Q: The target is a cytidyltransferase-like domain-containing protein from Bacteroidota, possibly just one domain of it.

Target sequence: MDKREILYGKILSKSELKRKLAFWRYKDQRIVMVYGTFETLKPGIVDMIMQAANQGDVLLVALRSDRLVQKQKGEGCPQFNQFNRAYVLASLLQVSGIVVVEEDELGGLIEQVHPGFTAFCKHATDEEKKLFRSVVDWGGEFAEFDSDKILTEPVSIEGEKAD

Starting minibinder: SRFEKFESMSKEEQREFMRDLFGADEDDEDFFGSDLDGSFDELLPFFPDADEEDVRFFRQLRDYFRENFAGEEEEEQ

A: Every structure and binding outcome here is predicted, not measured.

Q: Step one gives the binder leucine in place of Phe22 (helix 2), methionine in place of Leu61 and leucine in place of Phe69 (both helix 4). Only Phe22 reaches the target, grazing its Arg19. Does this weaken binding?

A: No, predicted binding is far stronger, and this becomes the reference. Leu22 also just grazes Arg19, and the others make no lasting contact, so the contacts don't explain the gain.

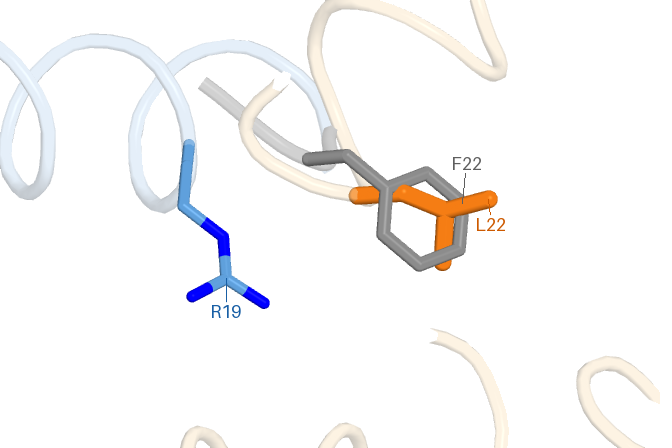
Leucine in place of Phe22 by target Arg19, with old side chains gray, new ones orange and target residues blue. Only one of the repeated predictions is pictured each time, with dashes for its possible hydrogen bonds; the text follows the consensus of the predictions, so the two can differ.

Q: Next come phenylalanine in place of Leu21, proline in place of Glu42 and serine in place of Phe47. Leu21 (helix 2) touches the target's Arg19 and Phe23, Glu42 (helix 3) salt-bridges to Arg19, and the loop residue Phe47 rests on target Lys20 and Phe23. Is binding preserved?

A: No, it's predicted to fall sharply, with no reliable placement. Losing a charge pair and an aromatic contact could both hurt, as could proline in a helix.

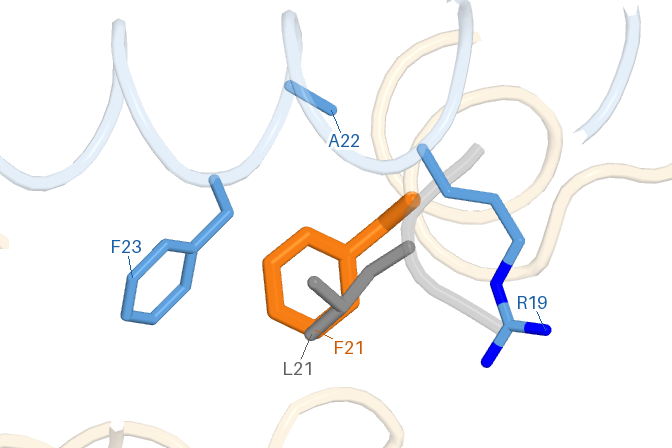
Phenylalanine in place of Leu21, with target Arg19, Ala22 and Phe23.

Q: What's the likely effect of phenylalanine in place of Leu22, tyrosine in place of Glu42 and histidine in place of Phe57? In helix 4, Phe57 lies against the target's Phe23 and Tyr26.

A: Likely a large loss. His57 hydrogen-bonds to Tyr26 but leaves Phe23, the Arg19 salt bridge disappears, and binder Lys5 loses Tyr26. The new contacts apparently cannot compensate.

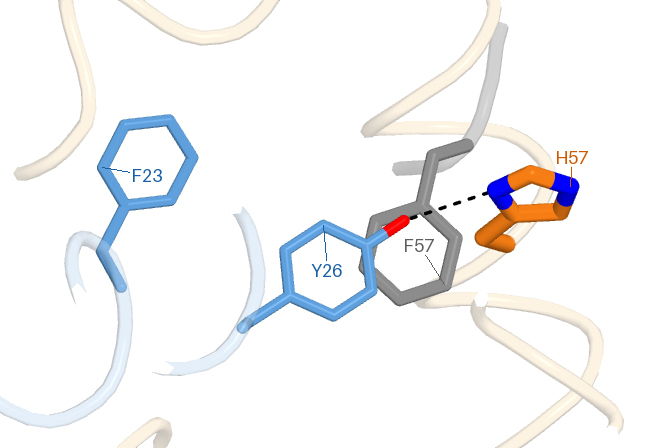
Histidine in place of Phe57, with target Phe23 and Tyr26.

Q: Take glutamate in place of Asp20, isoleucine in place of Leu43 and histidine in place of Phe57. Asp20 (helix 2) brushes target Arg19 and Ala22, and Leu43 (helix 3) brushes Arg19. Would binding remain the same?

A: No, it would be expected to drop steeply, and the pose is uncertain. Histidine may again be too polar for the target's aromatic pair, though it isn't tested alone.

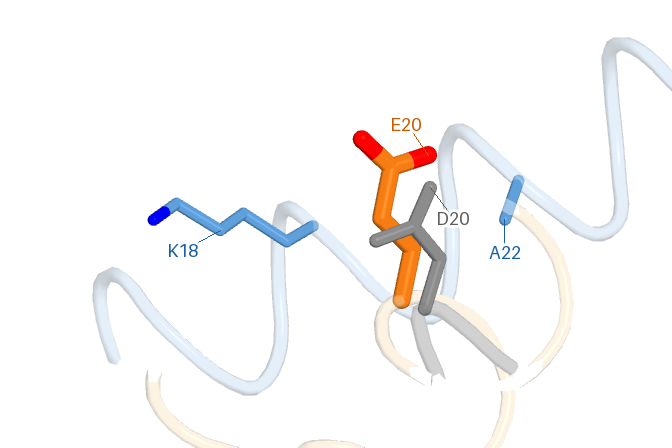
Glutamate in place of Asp20, with target Lys18 and Ala22.

Q: Do glutamine in place of Arg2, asparagine in place of Asp20 and glutamine in place of Leu21 weaken binding? Arg2, in helix 1, lies against the target's Tyr26 and Lys27.

A: Yes, greatly, in the prediction, and no dependable pose emerges. A polar residue at 21 may be a poor partner for target Phe23.

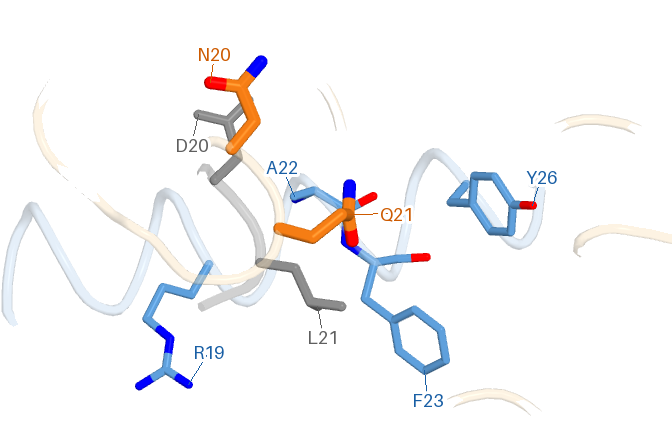
Glutamine in place of Leu21 and asparagine in place of Asp20, overlaid on the earlier pose, with target Arg19, Ala22, Phe23 and Tyr26.

Q: Is binding preserved with leucine in place of Arg2, phenylalanine in place of Leu22 and aspartate in place of Glu73? Arg2 puts a positive charge near target Lys27, while Glu73 (helix 5) has no stable contact.

A: Yes, essentially preserved in the model, and the reference stays. Leu2 keeps the contacts without the repulsion, but binder Glu42 loses its salt bridge, so the effects may cancel.

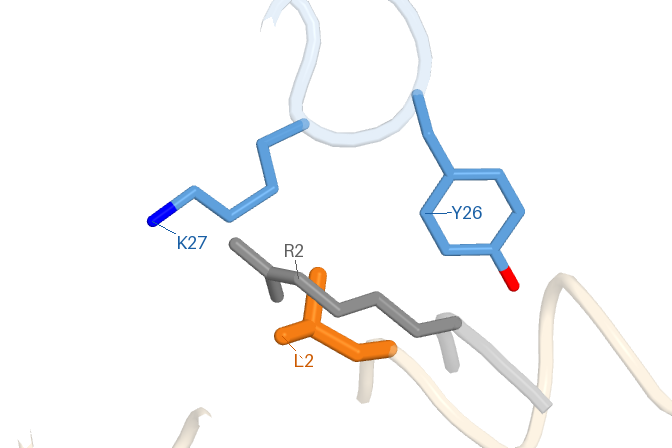
Leucine in place of Arg2, with target Tyr26 and Lys27.

Q: What's the likely effect of glutamate in place of Phe17, isoleucine in place of Leu43 and methionine in place of Phe47? Phe17, in helix 2, leans on target Tyr26.

A: Likely a heavy loss, with no trustworthy pose. Two interface rings go at once, one swapped for a charge, which probably erodes hydrophobic packing.

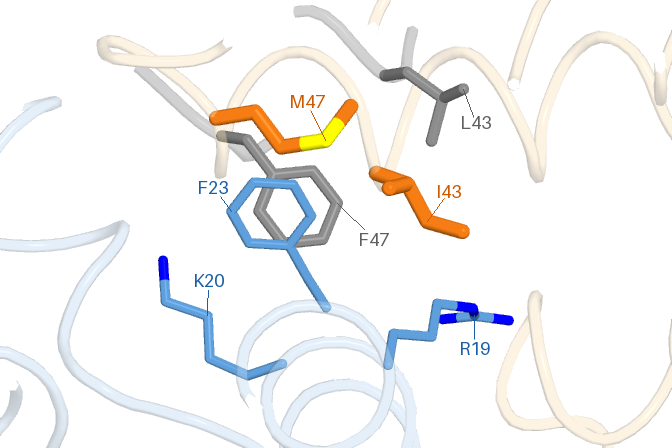
Methionine in place of Phe47 and isoleucine in place of Leu43, with target Arg19, Lys20 and Phe23.

Q: Consider tyrosine in place of Phe17, lysine in place of Glu42 and tyrosine in place of Phe46. Phe46 (helix 3) lies across target Glu16, Arg19 and Lys20. Would binding remain the same?

A: No, it's predicted to decrease greatly, leaving the placement unresolved. Lys42 could repel Arg19, and the added hydroxyls may fit poorly.

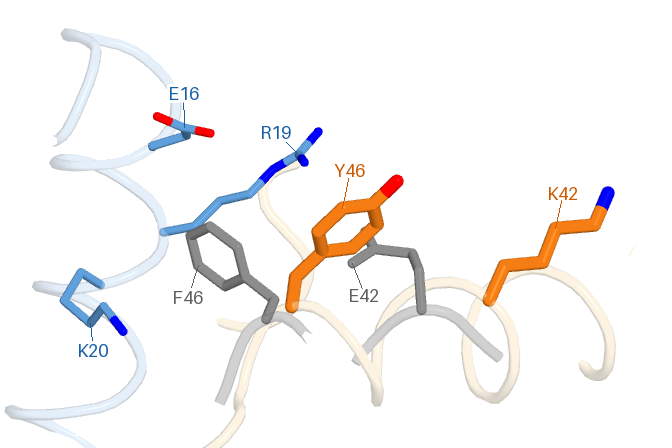
Tyrosine in place of Phe46 and lysine in place of Glu42, with target Glu16, Arg19 and Lys20.

Q: Do glutamate in place of Asp20, isoleucine in place of Leu21 and glycine in place of Phe57 weaken binding? Both Leu21 and Phe57 touch target Phe23.

A: Yes, modelled binding is far weaker, with no convincing pose. Glycine offers no side chain to pack and may loosen helix 4.

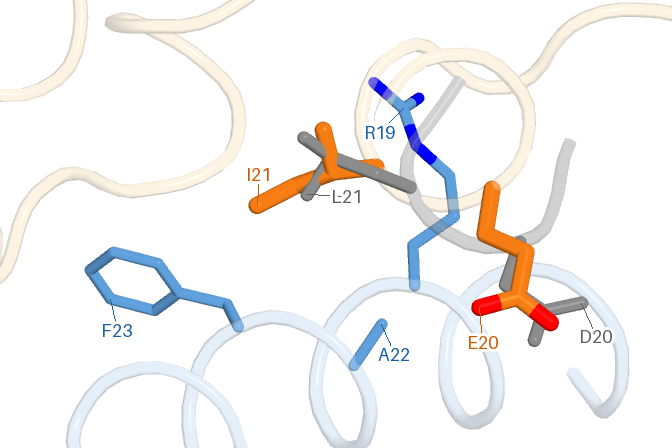
Isoleucine in place of Leu21 and glutamate in place of Asp20, with target Arg19, Ala22 and Phe23.

Q: Is binding preserved with leucine in place of Phe6, valine in place of Leu22 and aspartate in place of Glu26? Phe6 (helix 1) contacts target Tyr26, and the binder's loop residue Glu26 pairs with target Lys18.

A: No, predicted binding is much reduced and the pose unclear. All three side chains shrink, perhaps leaving gaps or falling short of their partners.

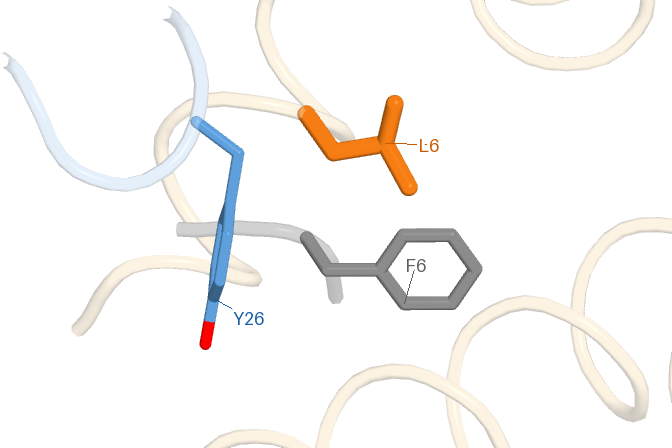
Leucine in place of Phe6, with target Tyr26.

Q: What's the likely effect of leucine in place of Lys5, tyrosine in place of Phe46 and tyrosine in place of Phe57? Lys5 (helix 1) hydrogen-bonds to the backbone of target Tyr26.

A: Likely a large loss, without a settled pose. Leucine's side chain cannot donate that bond, and burying two hydroxyls may be costly.

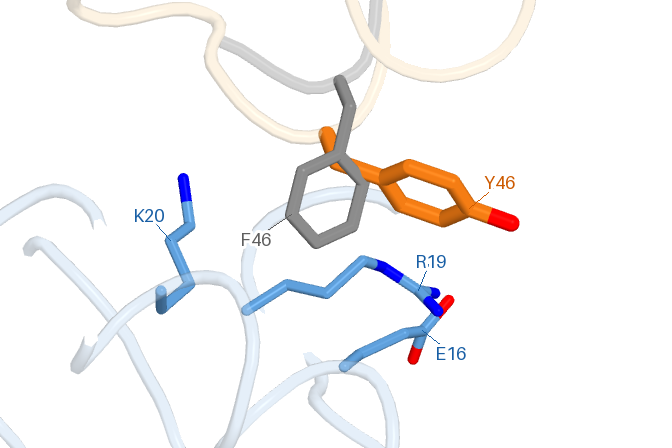
Tyrosine in place of Phe46, with target Glu16, Arg19 and Lys20.

Q: Take leucine in place of Arg2, glutamate in place of Asp20 and asparagine in place of Gln77. Arg2 still sits near target Lys27, and the terminal Gln77 has no lasting contact. Would binding remain the same?

A: No, it's predicted to increase, and this becomes the reference. Leu2 packs against target Tyr26 and Lys27, while Glu20 only skims Arg19 and Ala22. Relieving repulsion plausibly helps, though Leu2 brought no net gain with its earlier companions.

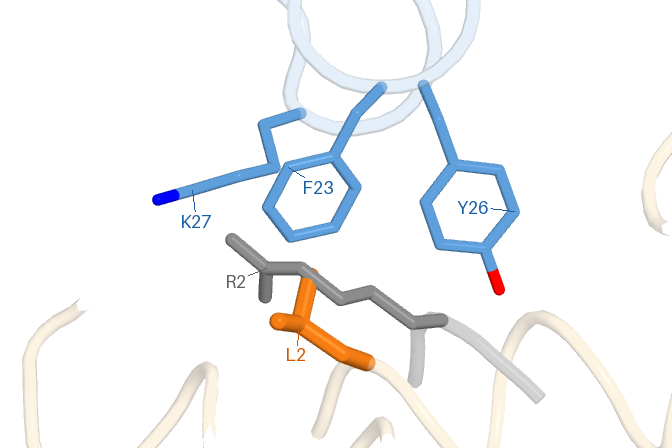
Leucine in place of Arg2, with target Phe23, Tyr26 and Lys27.

Q: Do arginine in place of Phe6, aspartate in place of Glu20 and tyrosine in place of Glu42 weaken binding? Phe6 makes a backbone hydrogen bond to target Tyr26, and Glu42 pairs with Arg19.

A: Yes, severely, by prediction, with no credible pose. Tyrosine cannot form that salt bridge, and arginine may be unwelcome near this lysine-rich surface.

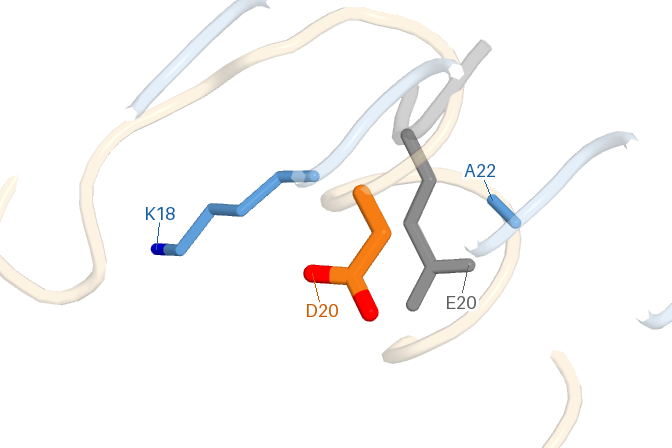
Aspartate in place of Glu20, with target Lys18 and Ala22.

Q: Is binding preserved with arginine in place of Glu20, arginine in place of Glu26 and leucine in place of Phe57? Glu26 now only brushes target Lys18.

A: No, computed binding is much reduced. Leu57 still meets target Phe23 and Tyr26, and Arg20 skims Arg19 and Ala22, but Arg26 loses contact. Two charge reversals facing a positive surface are a plausible cause.

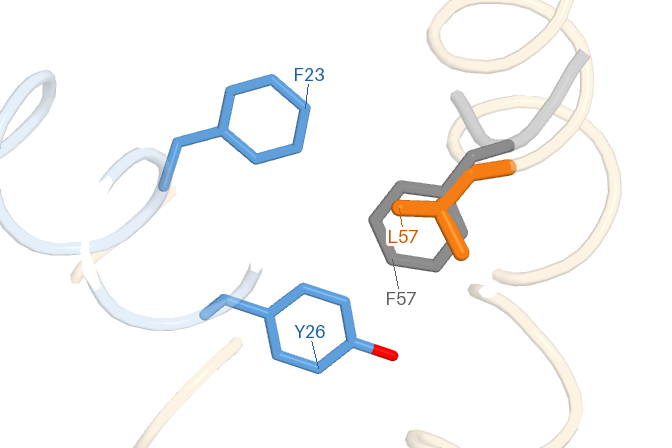
Leucine in place of Phe57, with target Phe23 and Tyr26.

Q: What's the likely effect of lysine in place of Glu12, alanine in place of Leu22 and aspartate in place of Glu42? Glu12 (helix 2) has no regular contact, while the other two reach target Arg19.

A: Likely a loss. Ala22 and Asp42 only graze Arg19, suggesting aspartate is too short to hold the salt bridge.

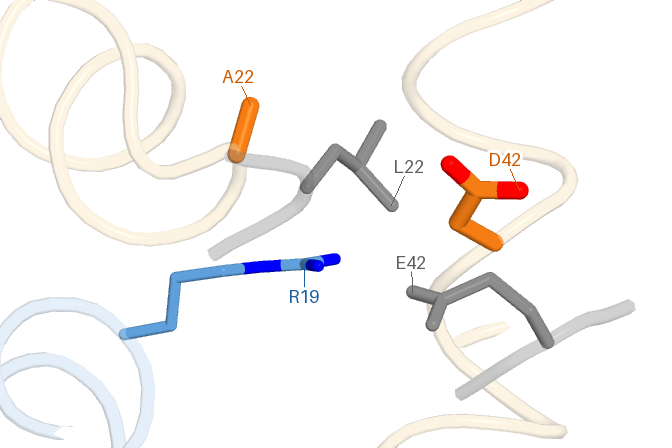
Alanine in place of Leu22 and aspartate in place of Glu42, with target Arg19.

Q: Consider methionine in place of Glu7, asparagine in place of Pro48 and glutamate in place of Asp54. Glu7 (helix 1) has no stable contact, and Pro48, in a loop, brushes target Ile6 and Lys20. Asp54 (helix 4) touches target Phe23 and pairs with Lys27. Would binding remain the same?

A: No, it's expected to increase, making this the reference. Asn48 hydrogen-bonds to the backbone of target Glu5, Glu54 keeps both contacts, and Met7 makes none. The new bond may contribute, but no variant isolates it.

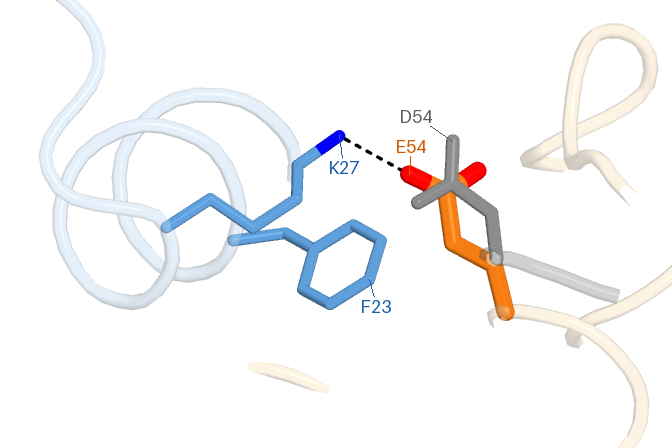
Glutamate in place of Asp54, with target Phe23 and Lys27.

Q: Do lysine in place of Arg15 (helix 2), glutamate in place of Asp41 (helix 3) and aspartate in place of Glu76 (helix 5) weaken binding? None consistently touches the target.

A: No, predicted binding is about equal, so the reference stays. Each keeps its charge and stays clear of the target, which probably explains it.

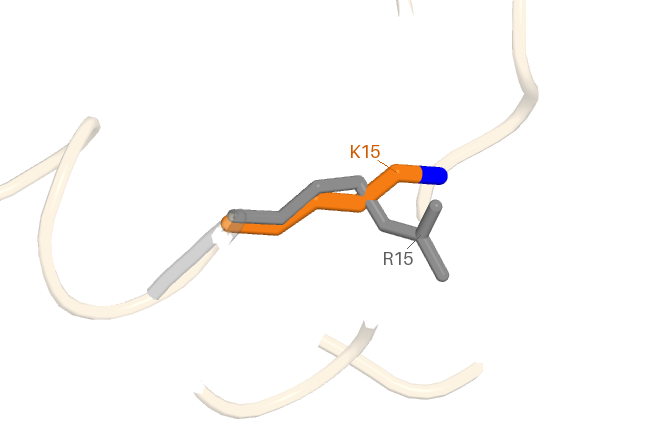
Lysine in place of Arg15, with no target residue close enough to draw.

Q: Which design is best overall?

A: The one combining steps one, twelve and sixteen, predicted to bind far better than the start, with a confidently modelled interface.

Final sequence: SLFEKFMSMSKEEQREFMRELLGADEDDEDFFGSDLDGSFDELLPFFNDADEEEVRFFRQMRDYFRENLAGEEEEEN

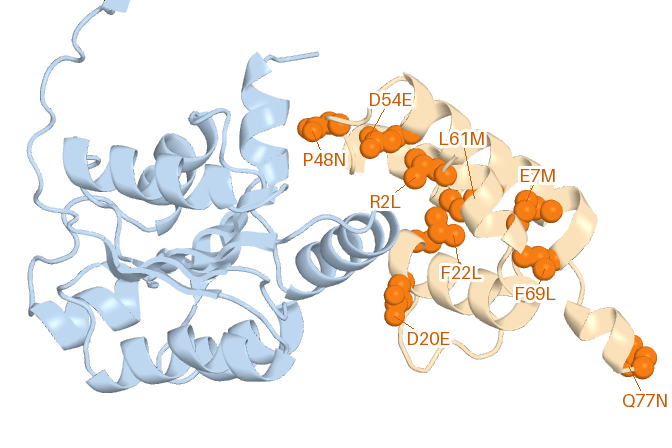
The final complex, with the target pale blue, the binder pale orange and changed side chains as orange spheres.

Q: What does this target want from a binder?

A: The predictions favor hydrophobic cover for its Phe23 and Tyr26, supplied by binder Leu2, Phe17, Leu21, Phe47, Phe57 and Phe58, with Phe46 across target Glu16, Arg19 and Lys20. Around that, they favor acidic partners: binder Glu26, Glu42 and Glu54 for target Lys18, Arg19 and Lys27. Binder Lys5 and Asn48 hydrogen-bond to the target's backbone, and Lys5 also pairs with target Asp28.

Replacements came in threes, so individual blame is uncertain. Still, the predictions argue against shrinking the interface phenylalanines or making them polar, replacing Leu21 or Glu42, and adding positive charge near the target's lysines and Arg19.